Editing a nanobody against the transcriptional regulator MraZ

The target is the bacterial transcriptional regulator MraZ.

Target sequence: MFLGEFTHTLDEKNRIVIPASFRIFITDPQDREGFFVIVSPNPEERCLRLYTMSQWKRVSDRLREQAGKLEDPSAVLRFFATRGQFAPVDSQSRMVVPQKLLDHAGLRREVVLVGMMQWIEVWNVEEYREETQRLKSAPVDVKKALWSD

Starting nanobody, numbered sequentially along the chain: QVQLVESGGGLVQAGGSLRLSCAASGRTSSNIPMGWFRQAQGKEREFVATIIAYLGLTYYTNSVKGRFTISRDDATNTVYLQMNSLKPEDTAIYYCAAAYGWSYGTVRDVDGFDYWGQGTQVTVSS

Predicted complex (target, then binder):
């Protein structure tokens, strides 16, 4: 689905352009209206995740189904209330990233957009380089992952 | 650009019912919150109900739960507020609103909404 890495510079209004390479995978017209943007729930990842609304609906439905099984379901609700926001995409394929989310993720003007199949990640360029260096020193077994399914 | 036009207000006796309509034109969708707020004379505008139809989510202020129902007709791009068991305390100008950028923490707040209608008066007599 979403694949690839694209370096991008935020403009003076904190807007990013959604790459054409990602837009071709957005086939539902309602998904072209914007993304639900969250701070990554993994505390080791200093990035934002962009979900199409169809993907976000699946995630949110699953979370609500599982909410009664959580030790503190209010904490999950507070996380999304403070660390997630729907951000519309304009007719020029630009999306304003809310300042609070930029601050939470440690993002500056230079970012990299990374396709993660079902979502897009937005990283600070230096943090992403560190993350990719960490992966080289502890590589993932891609062959096992591809063949085990 | 979004334009919101309310209708359906009026004078009704306590215990009665009214159905407010909000016709939306322009760039609205079931992805964004649309809602109703109200302002009684001499008071601040307050949250009544919000719907995010694509996600199947509705929110109500406590004083209207069980009496009011918000809904959306996607074909006509219209949001409704069915108001039953009306009380004199429900007397207010009712405003339709839309939130173009939103979070789960802002869907009940006046400050979370970007576009507003001009309002429709609801008067509930005893």
């Amino acid at each position: 689905m979403f694949l690839g890495e694209f370096t991008h510079t935020l403009d003076e209004k904190n807007r990013i352009v959604i790459p054409a390479s990602f837009r071709i995978f957005i086939t539902d017209p309602q998904d072209r209206e914007g993304f639900f943007v969250i701070v990554s729930p993994n505390p080791e990842e200093r990035c934002l995740r962009l979900y199409t609304m169809s993907q976000w609906k699946r995630v949110s439905d699953r979370l609500r189904e599982q909410a009664g099984k959580l030790e503190d379901p209010s904490a999950v609700l507070r996380f999304f209330a403070t660390r997630g926001q729907f951000a519309p995409v304009d007719s020029q394929s630009r999306m304003v990233v809310p300042q609070k989310l930029l601050d939470h993720a440690g993002l500056r003007r230079e970012v990299v957009l990374v396709g993660m199949m079902q979502w897009i990640e937005v990283w600070n360029v230096e943090e992403y380089r560190e993350e990719t260096q960490r992966l080289k020193s502890a590589p993932v077994d891609v062959k096992k992952a591809l063949w085990s399914d | 650009q979004v334009q919101l036009v309310e209708s359906g207000g009026g004078l009704v006796q306590a215990g009665g019912s009214l159905r407010l309509s909000c016709a939306a034109s322009g760039r609205t969708s079931s992805n964004i919150p649309m809602g109703w707020f109200r302002q009684a004379q001499g008071k601040e505008r307050e949250f009544v109900a919000t719907i995010i139809a694509y996600l199947g989510l509705t929110y109500y202020t406590n004083s209207v739960k069980g009496r009011f129902t918000i809904s959306r007709d996607d074909a006509t791009n219209t949001v409704y507020l069915q108001m039953n068991s009306l009380k004199p305390e429900d007397t207010a100008i009712y405003y339709c609103a839309a939130a173009y950028g939103w979070s789960y923490g802002t869907v009940r707040d006046v400050d979370g909404f970007d576009y507003w209608g001009q309002g429709t008066q609801v008067t509930v007599s005893s």

Every structure and outcome described here is computed, and none rests on a measurement.

The first mutant is Tyr54Phe/Leu55Phe, in the nanobody's CDR2. Tyr54 lies against target Gln30, Met53, Ser54 and Lys57, and Leu55 against Met53, Trp56 and Lys57. The pair ranks far worse than the starting design, which remains the baseline. No reliable pose emerges, so the cost of removing a hydroxyl cannot be separated from that of adding a ring next door.

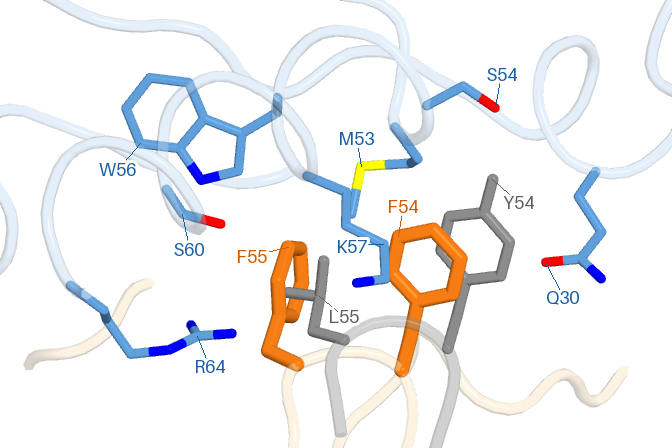
Tyr54Phe/Leu55Phe, with old side chains in gray, new ones in orange and target residues, including Met53, Trp56 and Lys57, in blue. Only one of the repeated predictions is pictured each time, with dashes for its possible hydrogen bonds; the discussion ignores those that don't recur across predictions.

Ile32Tyr changes a CDR1 residue that only grazes target Phe86. The mutant is predicted to bind better and becomes the baseline. Tyr32 now rests against Phe86, and binder Asn31 gains a hydrogen bond to target Gln30. The longer, aromatic side chain probably reaches a surface that isoleucine cannot cover.

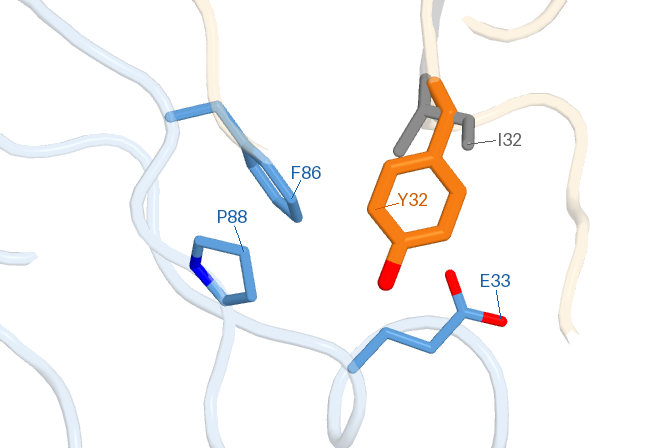
Ile32Tyr beside target Glu33, Phe86 and Pro88.

Ser30Thr adds a methyl group to a CDR1 serine that hydrogen-bonds to target Gln30. The ranking is essentially unchanged, and the baseline keeps serine. Threonine makes the same bond, and its methyl seems to contribute little.

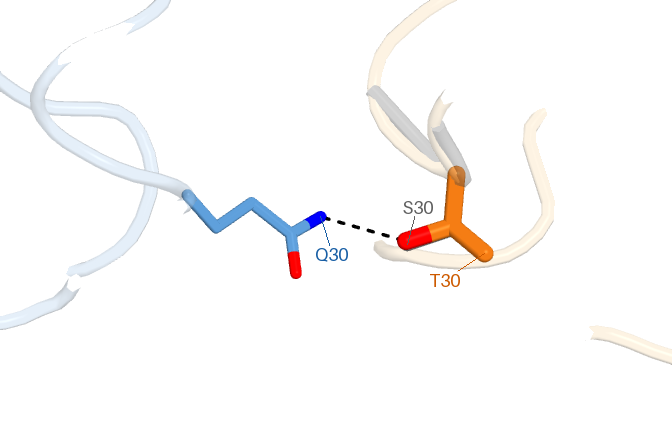
Ser30Thr next to target Gln30.

In CDR3, Tyr100Trp/Tyr104Glu replaces two tyrosines. Tyr100 sits on target Pro88, while Tyr104 nestles among target Phe36, Trp56, Phe80 and Ala81 and hydrogen-bonds to Trp56. This mutant is expected to be a far weaker binder and is dropped. It cannot be placed on the target with confidence. A carboxylate among those nonpolar groups is a likely cause, though neither edit is tested alone.

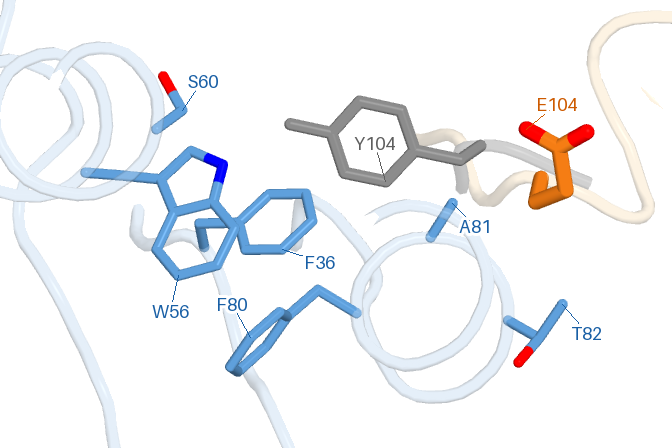
The Tyr104Glu edit among target Phe36, Trp56, Phe80 and Ala81.

Leu55Phe now comes alone. In the baseline, the leucine touches target Met53, Trp56 and Lys57, and its backbone hydrogen-bonds to Arg64. The edit is predicted to impair binding and is not kept. Phenylalanine still meets Met53, Trp56 and Lys57, but the Arg64 bond goes, binder Asn31 loses its bonds to target Gln30, and binder Tyr54 leaves target Ser54. The bulkier ring may push the neighboring loops out of position.

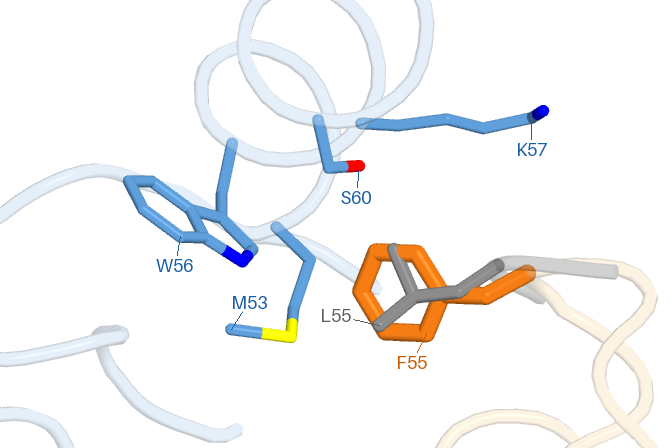
Leu55Phe with target Met53, Trp56, Lys57 and Ser60.

Tyr100Leu/Asp111Asn alters the CDR3 tyrosine on target Pro88 and an aspartate in the same loop that has no lasting contact with the target. The mutant ranks better, and both edits enter the baseline. Leu100 only brushes target Phe86 and Pro88, and Asn111 finds no steady partner, so the contacts do not explain the gain. Neither edit can be credited separately.

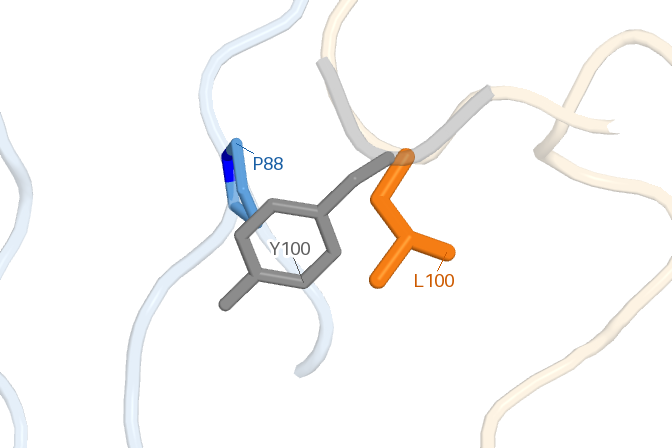
The Tyr100Leu edit near target Pro88.

Gly101Ala puts a methyl on a CDR3 residue that makes only glancing contact with target Phe86 and Pro88. It is predicted to improve binding and is carried forward. Ala101 settles onto Pro88, and binder Arg27 gains a hydrogen bond to the backbone of target Glu33, although binder Tyr54 loses touch with target Gln30. The methyl plausibly fills a small gap, and alanine may also stiffen the loop.

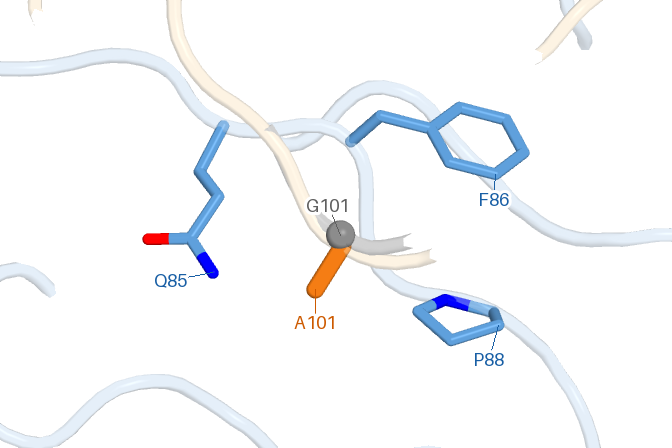
Gly101Ala alongside target Gln85, Phe86 and Pro88.

Tyr104Leu replaces the ring that, in this baseline, contacts target Phe36, Phe80 and Ala81 and hydrogen-bonds to Trp56. The result ranks worse, so tyrosine stays. Leucine retains only the contact with Ala81. Being nonpolar is apparently not enough here without tyrosine's reach and hydroxyl.

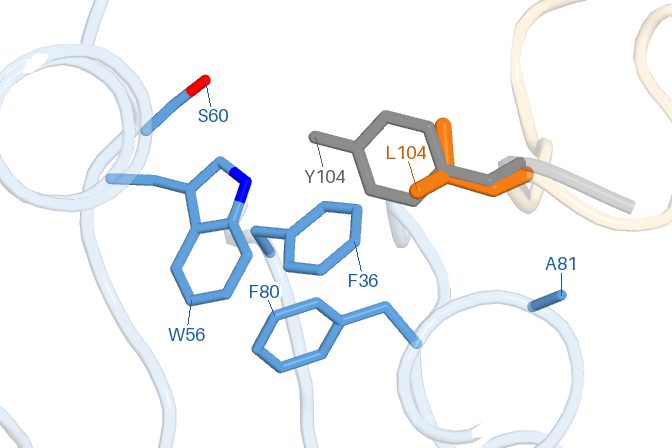
Tyr104Leu with target Phe36, Trp56, Phe80 and Ala81.

Tyr104Arg offers the same cluster of target residues a long, positively charged side chain. The mutant is predicted to bind far worse and is set aside. There is no trustworthy pose to inspect, but arginine would probably pay heavily for shedding water in such nonpolar surroundings.

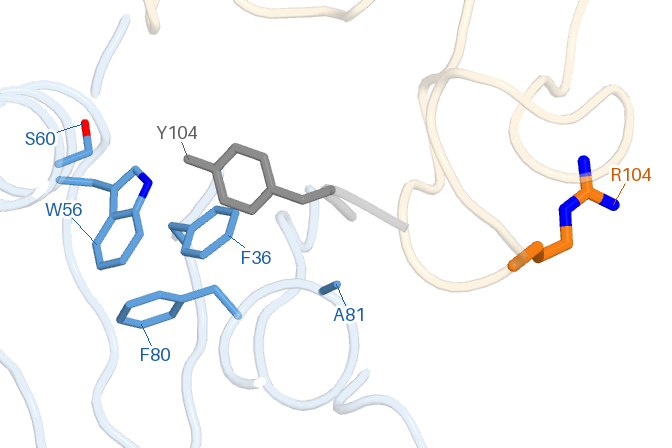
Tyr104Arg laid onto the baseline's pose, near target Phe36, Trp56, Phe80 and Ala81.

Back in CDR2, Leu55Gln puts an amide where leucine lies against target Met53, Trp56 and Lys57. It ranks far worse, and leucine is retained. Glutamine touches Met53 and Lys57 and hydrogen-bonds to their backbone, but gives up Trp56 and the bond to target Arg64. In CDR1, Arg27 loses its bonds to the backbone of target Glu33 and Val89, and Asn31 loses a bond to target Gln30. The new polar contacts seem a poor trade for leucine's nonpolar fit.

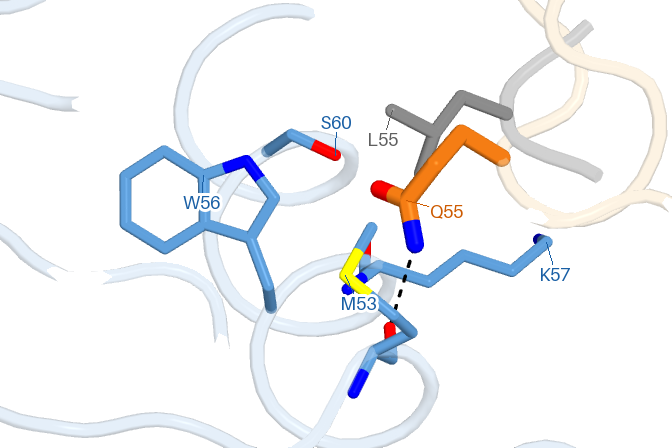
Leu55Gln beside target Met53, Trp56, Lys57 and Ser60.

Tyr32Arg changes the CDR1 tyrosine, which by now leans on target Glu33 and Phe86 and hydrogen-bonds to Glu33. A weaker binder is expected, and the baseline stands. Arginine still contacts Phe86 but forms no salt bridge with Glu33. Binder Arg27 loses its bonds to the target backbone and Ala101 comes off target Pro88, though Tyr54 regains target Gln30. An aromatic ring appears to seat this region better than a complementary charge does.

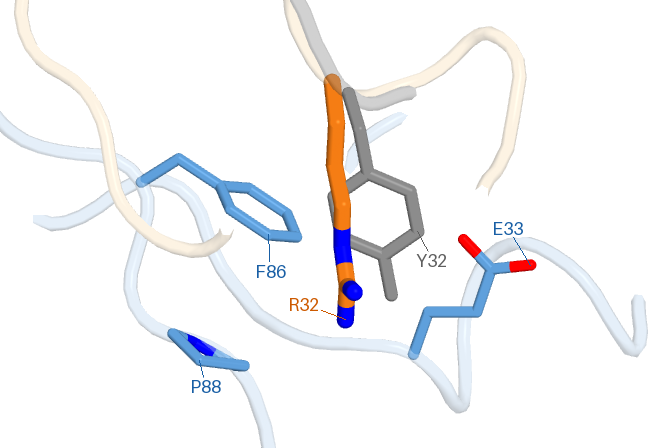
Tyr32Arg near target Glu33, Phe86 and Pro88.

Asn31His edits the adjacent residue, which hydrogen-bonds to target Glu33 and Gln30, including the latter's backbone, and rests on Gln30 and Met53. The mutant is predicted to bind worse and is discarded. Histidine keeps the packing and the Glu33 bond but no longer hydrogen-bonds to Gln30. Binder Ser30 also loses its Gln30 bond, and Tyr32 parts from Glu33. The compact amide probably suits this network's geometry better than the larger ring.

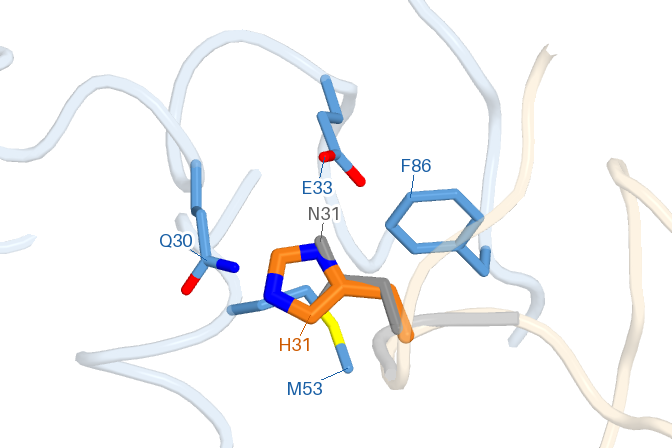
Asn31His among target Gln30, Glu33, Met53 and Phe86.

Tyr104Phe removes just the hydroxyl from the tyrosine that bonds to target Trp56 and contacts Phe36, Phe80 and Ala81. The edit is predicted to impair binding and is not adopted. The ring stays on Phe36 and Ala81 but loses Phe80 and the Trp56 bond, and the backbone of binder Leu55 releases target Arg64. This suggests that the hydroxyl helps hold the ring in place.

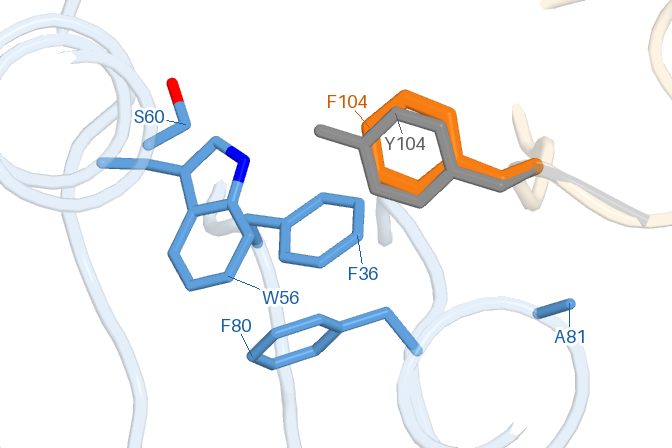
Tyr104Phe with target Phe36, Trp56, Phe80 and Ala81.

Trp102Leu replaces a CDR3 tryptophan that lies against target Phe36 and Phe86 and makes a backbone-to-backbone hydrogen bond with Phe86. The mutant ranks far worse, leaving the baseline as it is. No dependable complex is modelled. Leucine could make the same backbone bond in principle, so the broad indole surface is probably what is missed.

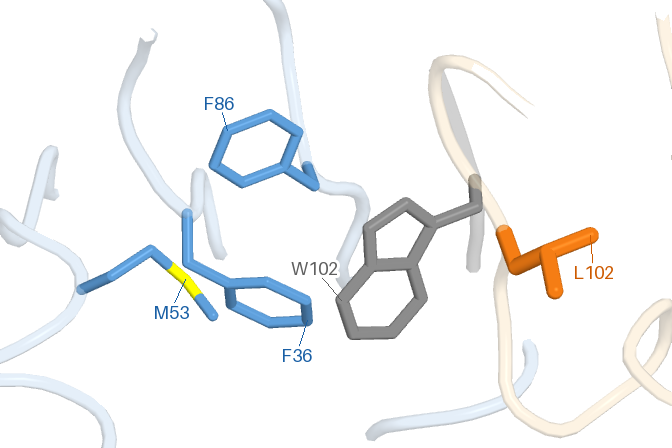
Trp102Leu laid onto the baseline's pose, near target Phe36, Met53 and Phe86.

Leu55Asp places a short, acidic side chain where leucine meets target Met53, Trp56 and Lys57 and bonds through its backbone to Arg64. It is expected to be a far weaker binder and is not kept. Its placement is too uncertain to yield contacts. Despite the nearby lysine and arginine, this spot seems to need a nonpolar group of leucine's size, consistent with the glutamine and phenylalanine results.

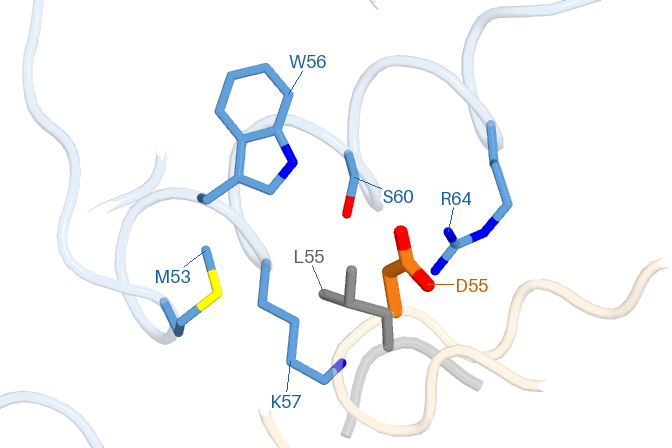
Leu55Asp with target Met53, Trp56, Lys57 and Arg64.

The best design overall carries Ile32Tyr/Tyr100Leu/Gly101Ala/Asp111Asn. It ranks far better than the starting nanobody, and its interface is modelled with confidence.

Final sequence: QVQLVESGGGLVQAGGSLRLSCAASGRTSSNYPMGWFRQAQGKEREFVATIIAYLGLTYYTNSVKGRFTISRDDATNTVYLQMNSLKPEDTAIYYCAAALAWSYGTVRDVNGFDYWGQGTQVTVSS

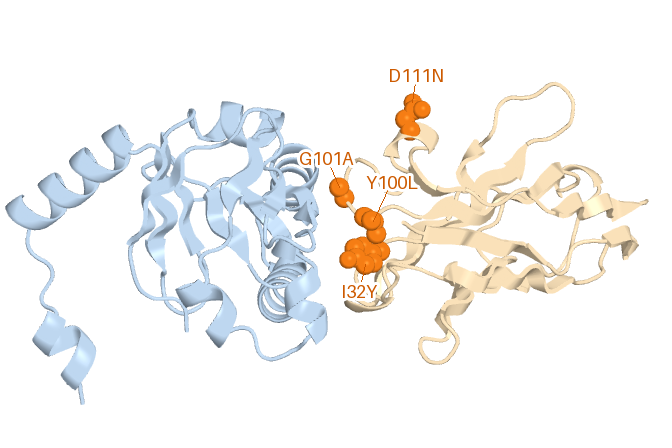
The whole final complex, with the target in pale blue, the binder in pale orange and side chains that differ from the start as orange spheres.

Against MraZ, the predictions favor closely fitted aromatic and nonpolar side chains alongside a hydrogen-bonded CDR1. Binder position 102 calls for tryptophan on target Phe36 and Phe86. Position 104 calls for tyrosine, with its ring against target Phe36, Phe80 and Ala81 and a hydrogen bond to Trp56. Position 55 prefers leucine against target Met53, Trp56 and Lys57.

Around that core, the predictions favor asparagine at binder position 31 for bonding to target Gln30 and Glu33, tyrosine at 32 on target Phe86, and alanine at 101 on target Pro88. Serine and threonine serve about equally at 30, while Leu100 and Asn111 are supported only as a pair. They disfavor polarity, charge or extra bulk at 55, histidine at 31, arginine at 32, a smaller aliphatic side chain at 102, and any of the tested replacements at 104, especially a charged one.